The target is RNA polymerase subunit sigma-70 from Planctomycetia, a member of the protein family that guides RNA polymerase to promoters. The sequence used here may be only one domain of the full protein.

Target sequence: MDDETLIESALKGNSAAFGDLVRKYQDRLYNTMVHLTGSSEDARDVVQDTFVKAFVKLESFRRTCAFYTWLYRIAFNTAMSRQRRRRPTESIDAGQDCGHDPPDPGLAPGDRLEREELAEQVRAALETLSDEHRTALVLRDIDGCDYAAIAEILDLPLTTVRSRIHRARLQLRDQLKRVLQPGST

The binder is a minibinder of 68 residues, built mainly from two helices joined by a loop.

Starting binder: NEDDEAIIEALEEKLDELDRIAEIFFERILDGEGDDDDEELADAYIDYYSSGEDIYEEYEELLEKLNQ

Backbone model:
Amino acid sequence: MDDETLIESALKGNSAAFGDLVRKYQDRLYNTMVHLTGSSEDARDVVQDTFVKAFVKLESFRRTCAFYTWLYRIAFNTAMSRQRRRRPTESIDAGQDCGHDPPDPGLAPGDRLEREELAEQVRAALETLSDEHRTALVLRDIDGCDYAAIAEILDLPLTTVRSRIHRARLQLRDQLKRVLQPGST
Amino acid sequence: NEDDEAIIEALEEKLDELDRIAEIFFERILDGEGDDDDEELADAYIDYYSSGEDIYEEYEELLEKLNQ
Repeated sequence: MDDETLIESALKGNSAAFGDLVRKYQDRLYNTMVHLTGSSEDARDVVQDTFVKAFVKLESFRRTCAFYTWLYRIAFNTAMSRQRRRRPTESIDAGQDCGHDPPDPGLAPGDRLEREELAEQVRAALETLSDEHRTALVLRDIDGCDYAAIAEILDLPLTTVRSRIHRARLQLRDQLKRVLQPGST
Repeated sequence: NEDDEAIIEALEEKLDELDRIAEIFFERILDGEGDDDDEELADAYIDYYSSGEDIYEEYEELLEKLNQ
């Protein structure tokens, strides 16, 4: 059943139709939010908050864009709002935490272990990007949104989206080069 | 103007190649199917984006020129 039909049914009071919209999009949205926030716990909370907000605001959805574009806009704003509330206190307390020591400075090299280590290094590199560069890159390269949808999600001109994605890819390249090719600085 | 459209098309082909490399890279590394030569894929990502820094600026300038 397409989104338009589900939305109309949900607006008429059929909560099961909104549940179908949740089931349709929740896994894709969760994956995007994991990479955007760097935390599966935060991503889960953002996804829950997003669908609650989408349910409350469904009457105001103008249908001038795809439903997922509107949903992702809510999710992005939710994620940014939550990060803002956490960031100032966490920055000061980092020294008191004494660093969560990585329990393993590096696992013994095995073929399987090296591939999982690569994925972890890529995820860590994503976390080093600025919020705006990481968001643009995640939406484009991990979620697969086209540039026009990203521009609408982020409320940016299309040319800004294109340049931000390009710069984010360059920044990721620099981080990957530092971590994966340490002898070729 | 006639050369500009040919140049834009060639630049779009290069940009599509860069997008494809990024998509393959993230699909293989992050979406769970890490395989034998993920290191080679990371090297390709690094090499392609080192060589592609100027392409986007040239494309953007030509698009603006052509649209106005």

The site on the target is largely helical and has two characters. Target residues L118, V122, L137, I142, L172 and L176 offer greasy surface, while R115, R140, R162, R167, R169, R173 and K177 surround it with positive charge. Target D141 is a negative spot among them. The binder is rich in acidic residues, so opposite charges can meet across much of the interface.

In the starting model, binder helix 1 lays F25, F26, I29 and L30 against the greasy surface, and D19 forms salt bridges with target R140 and R169. Binder helix 2 brings Y45, I46, Y49, E53 and Y56 to the target's arginine-rich side. The loop between the helices lies near target R115.

Structures and outcomes alike are computed: a structure prediction model proposes each complex, and its confidence in the interface stands in for the effect of each edit. Nothing here is measured. Each mutant is compared with the parent, the best design so far, and replaces it only if it is predicted to be better.

### Mutant 1: I29M

The parent is the starting design. I29 sits on helix 1 and touches target L118, A119 and V122, a wholly nonpolar patch. The edit exchanges a branched side chain for a longer, more flexible one that is still nonpolar.

The edit is predicted to stabilize the complex, by a plain margin, so I29M is carried forward. M29 keeps L118 and V122 but loses A119. Nearby, Y49 gains contacts with target H166 and L170. A flexible nonpolar chain probably suits this greasy patch, though the local contacts alone do not account for the gain.

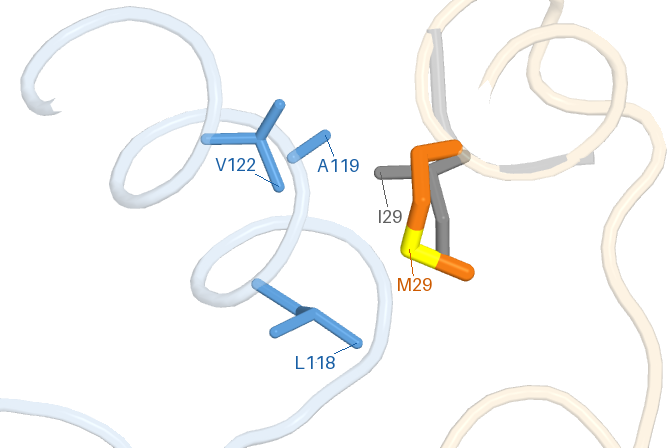
I29M beside target residues L118, A119 and V122, with the old side chain in gray, the new one in orange and the target's residues in blue. Only one of the repeated predictions is pictured each time, with dashes for its possible hydrogen bonds; the text goes by what most predictions agree on, which may be fewer bonds.

### Mutant 2: E39V and E57L

Both edits replace an acidic residue on helix 2 with a nonpolar one. E39 is near the start of that helix and E57 is further along it. Neither has a lasting contact with the target in the parent.

Together they are predicted to destabilize the complex, and the parent stays. The model no longer settles on a reliable placement for the binder, so there are no new contacts to interpret. One possible reason is the loss of two negative charges opposite a positively charged target, but the pair cannot be separated.

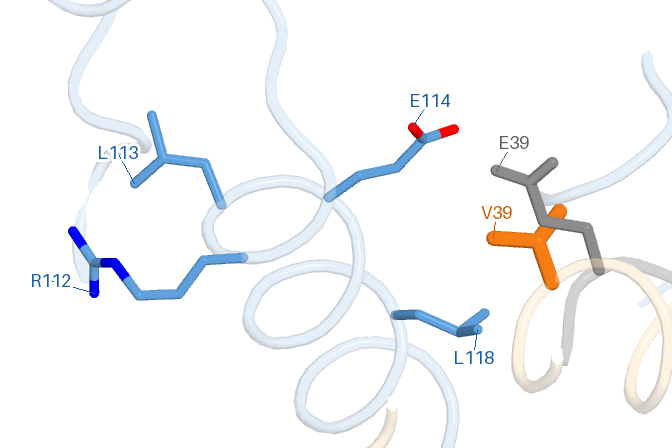
E39V near target residues R112, L113, E114 and L118.

### Mutant 3: F26V and D38Y

F26, on helix 1, reaches target L137, D141 and L172. D38, at the start of helix 2, only grazes target R115 and L118. The edits shorten the first side chain and turn the second from a small acid into a large aromatic.

The pair underperforms in silico, and the parent is kept. Again the predicted placement is unreliable, which leaves no contacts to read. V26 may be too small to fill the space F26 occupied, but D38Y could equally be at fault.

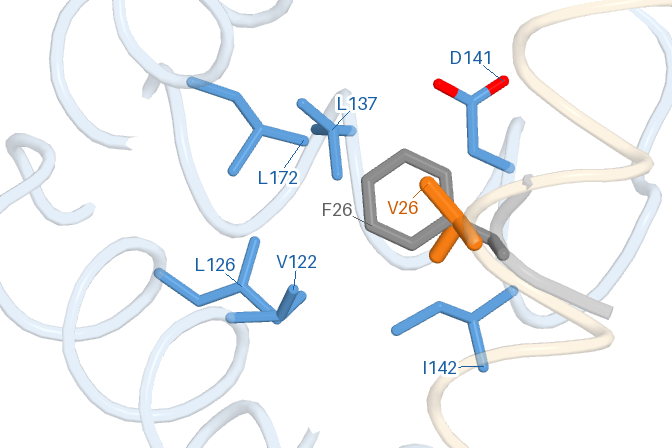
F26V near target residues V122, L126, L137, D141, I142 and L172.

### Mutant 4: D38P and Y49Q

D38 still makes only light contact with target R115 and L118. Y49, in the middle of helix 2, touches H166, R169, L170 and R173, with hydrogen bonds to R169 and R173. The edits put a rigid proline at the start of helix 2 and swap a bulky aromatic for a smaller polar amide.

This mutant strongly outperforms the parent in silico, and both edits are carried forward. P38 rests against R115. Q49 keeps R169 and R173 but gives up H166 and L170, along with the hydrogen bonds. Proline often suits the first turn of a helix, and glutamine is at ease among charged groups; either may help, and the model does not say which matters more.

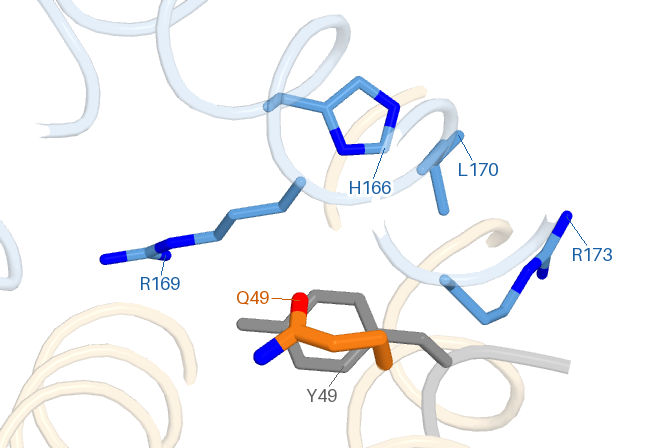
Y49Q near target residues H166, R169, L170 and R173.

### Mutant 5: E23R

E23 lies on the target-facing side of helix 1, where it forms a salt bridge with target R140 and touches D141. The edit reverses its charge.

The calculation sees essentially no difference, so the parent stays. R23 loses the salt bridge but still lies against D141, reaches G144 and hydrogen-bonds to the backbone of I142. The neighboring negative charge of D141 may offset the loss of attraction to R140.

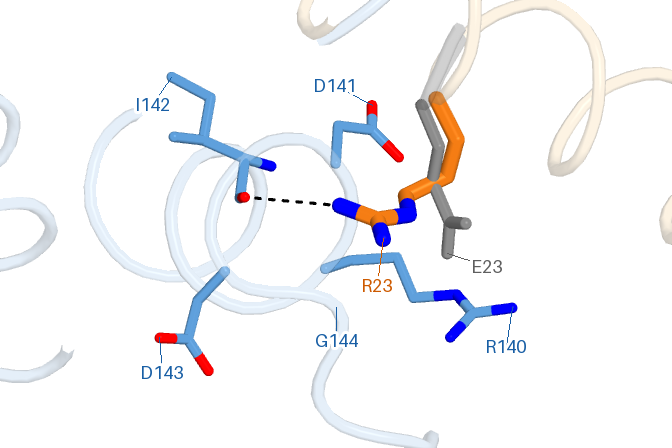
E23R near target residues R140, D141, I142, D143 and G144.

### Mutant 6: L18D and D19Q

These edits are neighbors on helix 1. L18 has only a light contact with target R169. D19 does much more: it forms a salt bridge with R169, hydrogen-bonds to Y147 and touches R140, although it also sits near the like charge of D141. In effect, the negative charge moves one position along the helix.

The modelled interface deteriorates sharply, and the parent is kept. D18 does form a salt bridge with R169, but Q19 retains only its contact with R140, and E23 loses its links to R140 and D141. A negative charge at 18 apparently does not replace one at 19, though the two edits are not tested separately.

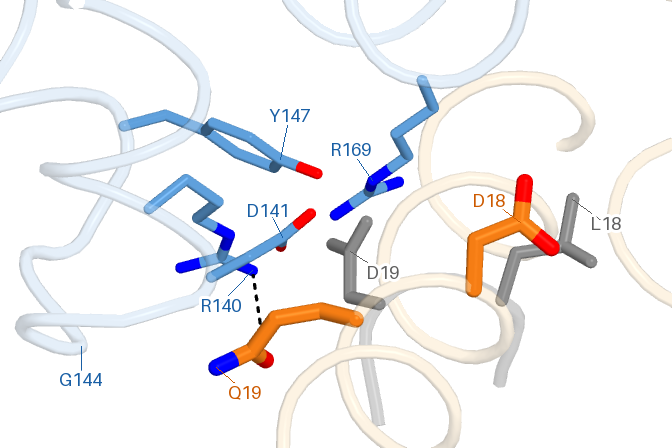
L18D and D19Q near target residues R140, D141, G144, Y147 and R169.

### Mutant 7: F26I

F26 now reaches target V122, L137, D141, I142 and L172, a mostly greasy pocket. Here it is edited alone, to a smaller, branched nonpolar residue.

The prediction is a near tie, so the edit is not carried forward. I26 keeps D141 and L172 and loses the other three. Elsewhere, D16 gains a salt bridge with R162 while E23 loses its own with R140. Isoleucine stays nonpolar, which may be enough to hold the position even with fewer contacts.

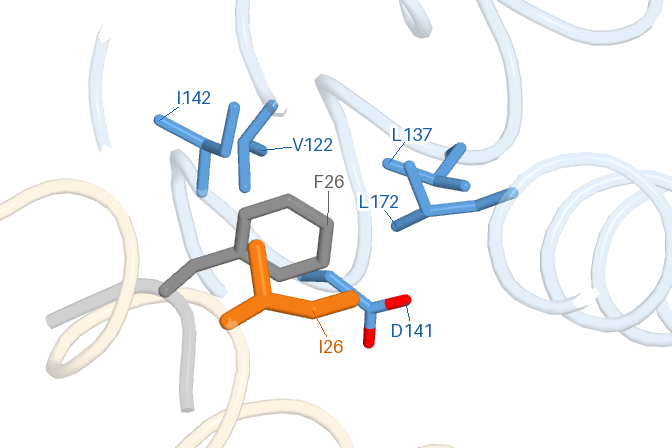
F26I near target residues V122, L137, D141, I142 and L172.

### Mutant 8: F26L and R28M

F26 starts from the same five contacts. R28, close to the end of helix 1, offers its backbone for a hydrogen bond to target R115. The edits place leucine at 26 and remove a positive charge at 28.

Binding is predicted to be neither boosted nor diminished, and the parent stays. L26 keeps D141 and I142, while M28 makes the same backbone hydrogen bond as R28. Because that bond does not use the side chain, it is unsurprising that it survives the edit.

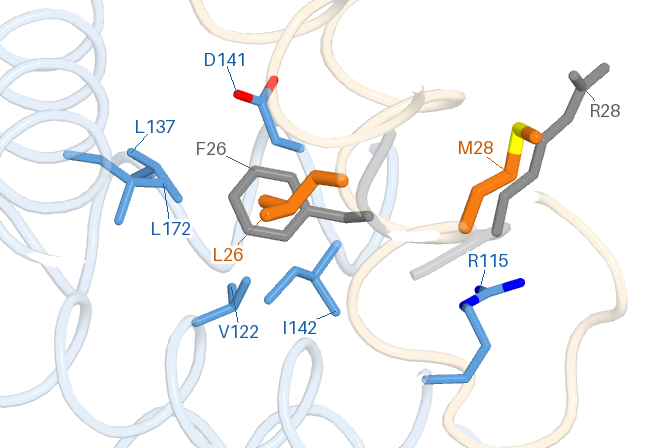
F26L and R28M near target residues R115, V122, L137, D141, I142 and L172.

### Mutant 9: D19W and I46W

D19 again has its salt bridge with R169, its hydrogen bond to Y147 and its contact with R140. I46, on helix 2, touches R173, L176 and K177. Both become tryptophan, the largest side chain.

The pair is heavily disfavored by the calculation, and the parent is kept. The whole binder shifts on the target. W19 meets L137, D141, R169 and L172, while W46 keeps only K177. The likely cost is bulk in a space that had none, plus the lost charge at 19, though the blame cannot be divided between the edits.

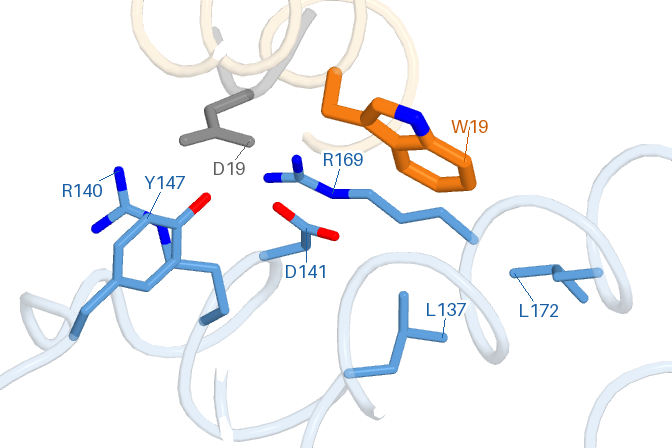
D19W near target residues L137, R140, D141, Y147, R169 and L172.

### Mutant 10: D37E

D37 sits in the loop just before helix 2 and has no lasting contact with the target. The edit lengthens the side chain and keeps its negative charge.

The modelled interface neither improves nor deteriorates, and the parent stays. E37 makes no lasting contact either. Some contacts shift elsewhere, including the loss of F25 from V122 and L176, without a visible effect on the outcome. A conservative change at a position that touches nothing would be expected to matter little.

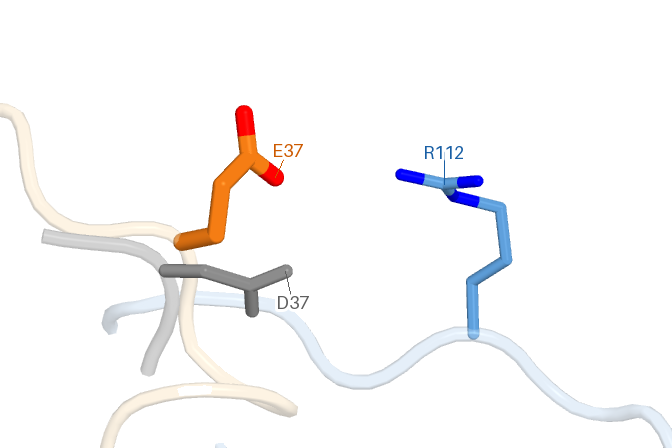
D37E near target residue R112.

### Mutant 11: P38G and D43E

P38 touches target R115, and D43, further along helix 2, hydrogen-bonds to Q181. The edits replace the rigid proline with flexible glycine and lengthen the acid at 43.

The calculation favors neither version, so the parent remains. G38 gains a backbone-to-backbone hydrogen bond with L113, whereas E43 loses Q181 and only brushes L180. The gain and the loss may cancel, but the contacts do not prove it.

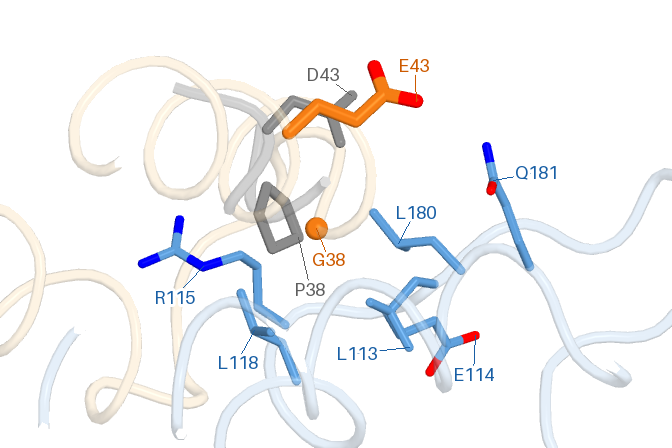
P38G and D43E near target residues L113, E114, R115, L118, L180 and Q181.

### Mutant 12: E39K and S50D

E39 has a slight contact with target L118, and S50 hydrogen-bonds to R173. One edit turns a negative charge positive; the other introduces a negative charge in the middle of helix 2.

The mutant is predicted to match the parent, which is retained. K39 only brushes L180, while D50 forms salt bridges with R173 and K177. Those added salt bridges bring no visible benefit, perhaps because acidic residues already serve this basic surface.

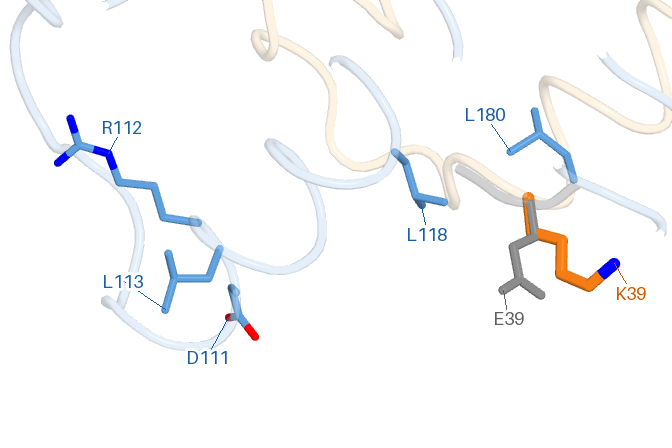
E39K near target residues D111, R112, L113, L118 and L180.

### Mutant 13: L63M

L63 lies near the far end of helix 2 and makes a faint contact with target T159. The edit keeps the residue nonpolar but makes it more flexible.

The outcome is level with the parent, which stays in place. M63 has no lasting contact with the target. So little was touching here that little was at stake.

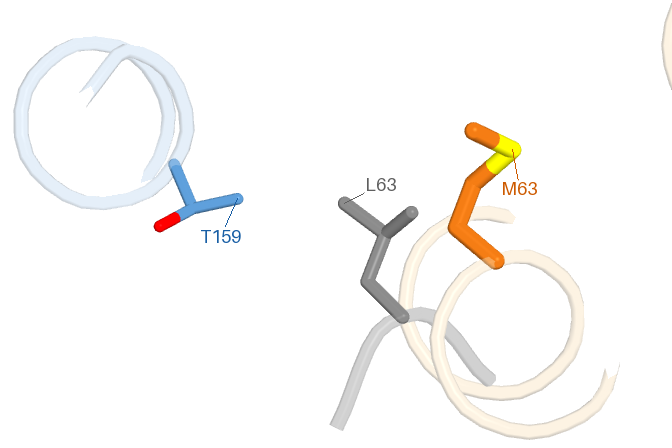
L63M near target residue T159.

### Mutant 14: F25L and Y56L

F25, on helix 1, touches target V122 and L176. Y56, on helix 2, touches H166 and hydrogen-bonds to R169. Both aromatics become leucine.

The pair is predicted to boost binding, by a plain margin, and both edits join the parent. L25 has no lasting contact, but L56 meets S163, H166 and R167. E12, near the start of helix 1, gains a salt bridge with R162. A compact nonpolar residue may fit better at 56, though the improvement belongs to the pair.

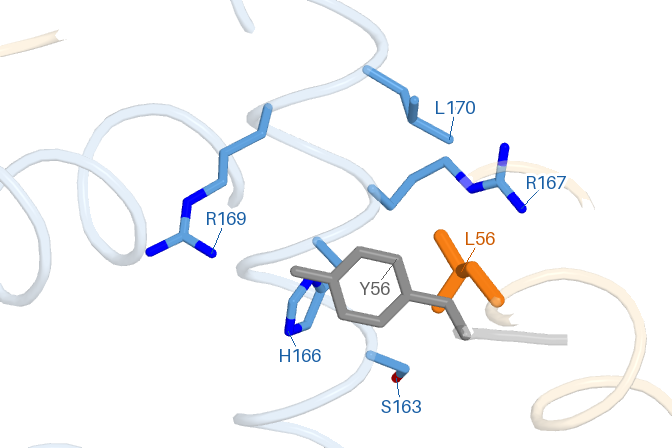
Y56L near target residues S163, H166, R167, R169 and L170.

### Mutant 15: E33W and D37Y

Both positions are in the loop. The backbone of E33 hydrogen-bonds to target R115, and D37 now forms a salt bridge with R112. The edits replace two acids with large aromatics.

The complex is predicted to be strongly destabilized, and the parent stays. Neither W33 nor Y37 keeps a lasting contact, and L18, P38 and I46 each lose one as well. Removing negative charge beside two arginines is a plausible cause, with bulk in the loop another.

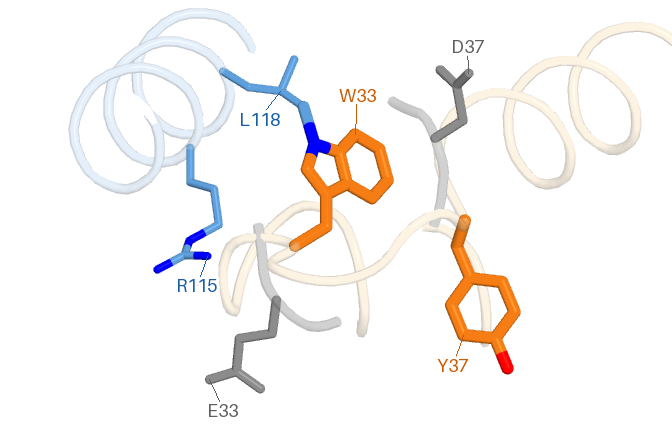
E33W and D37Y near target residues R115 and L118, with the old binder laid onto the new pose.

### Mutant 16: E39N

In this parent, E39 is better connected: it forms a salt bridge with target R112, hydrogen-bonds to the backbone of L113 and touches L113. The edit removes its charge but keeps it polar.

Even so, the calculation is indifferent, and the edit is not adopted. N39 retains only the contact with L113. The salt bridge at this position seems to contribute little to the prediction.

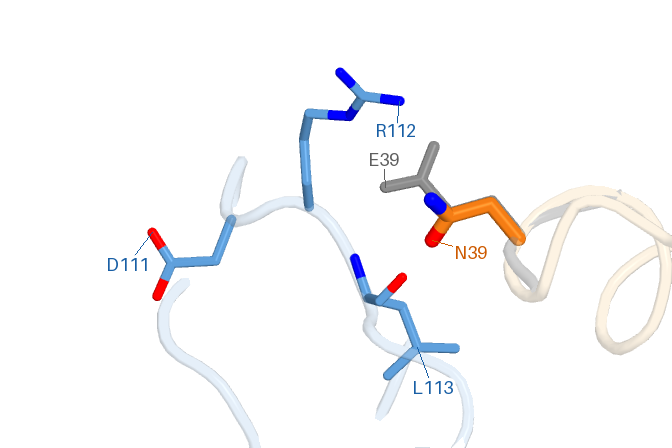
E39N near target residues D111, R112 and L113.

### Mutant 17: F26M

F26 still fills the pocket formed by target V122, L137, D141, I142 and L172. The edit replaces the rigid aromatic with a flexible nonpolar chain.

The modelled interface improves plainly, and F26M is carried forward. M26 keeps V122, D141 and I142 but loses L137 and L172, while D19 gains contact with Y147. The number of contacts does not explain the gain; methionine's flexibility in a greasy pocket may.

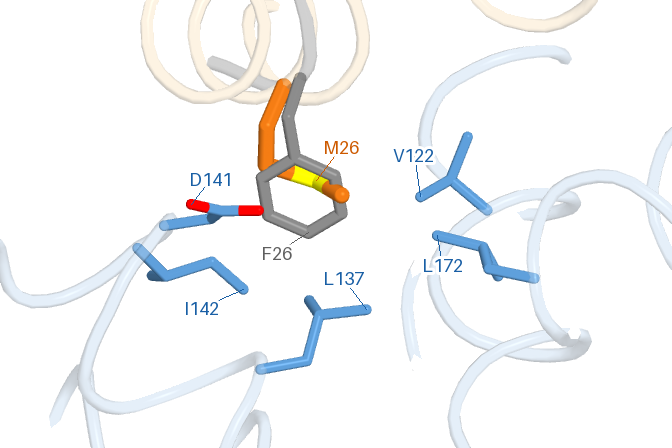
F26M near target residues V122, L137, D141, I142 and L172.

### Mutant 18: E23N and E53W

E23 forms its salt bridge with target R140 and touches D141. E53, on helix 2, forms a salt bridge with R173 and touches L170. The edits remove both charges, one for a small amide and one for a large aromatic.

The mutant underperforms by a wide margin in silico, and the parent stands. N23 hydrogen-bonds to the backbone of D141 and W53 touches R167 and L170, but both salt bridges are gone, as is the one between E12 and R162. Lost charge pairing is the likeliest reason, shared between the edits in unknown proportion.

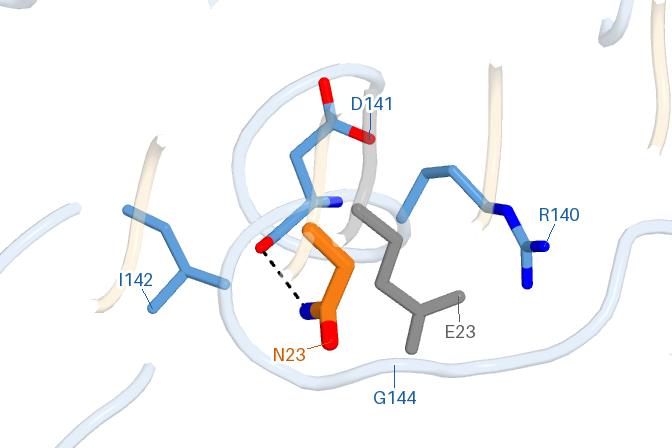
E23N near target residues R140, D141, I142 and G144.

### The best design and what this target wants

The overall best is the parent after F26M. It carries F25L, F26M, I29M, D38P, Y49Q and Y56L, and is predicted to be far better than the starting design.

Final binder: NEDDEAIIEALEEKLDELDRIAEILMERMLDGEGDDDPEELADAYIDYQSSGEDILEEYEELLEKLNQ

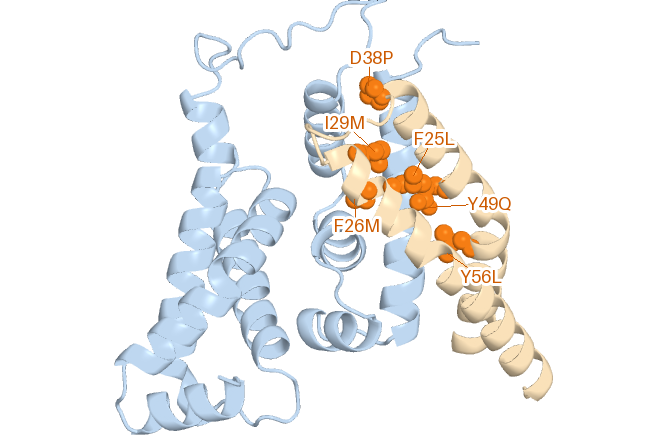
The whole final complex, with the target in pale blue, the binder in pale orange and the side chains that differ from the start as orange spheres.

The predictions favor a greasy center on helix 1. M26, M29 and L30 cover target V122 and its neighbors L118 and I142. Methionine helps at both 26 and 29 when edited alone. Isoleucine at 26 is merely neutral, as is leucine alongside R28M, while valine appears only in a losing pair.

Around that center, the predictions favor acids facing arginines. E12 and D16 pair with R162, D19 with R169, E23 with R140, D37 with R112, E53 with R173 and E60 with R167. D19 looks especially worth keeping, since both mutants that replace it fail badly, though each also carries a second edit. Not every acid is essential: E23R alone is neutral, and so is E39N.

On helix 2, the favored design has proline at 38, glutamine at 49 and leucine at 56. Each arrived with a partner, so its own share is unknown, and glycine at 38 does equally well alongside D43E. Around them, Y45 and I46 cover L176.

What the predictions advise against is large aromatics in place of acids or at the interface's edges: every mutant that introduces tryptophan or tyrosine loses, though always as part of a pair. They also suggest that more contacts are not always better, since several winning side chains touch fewer target residues than those they replace.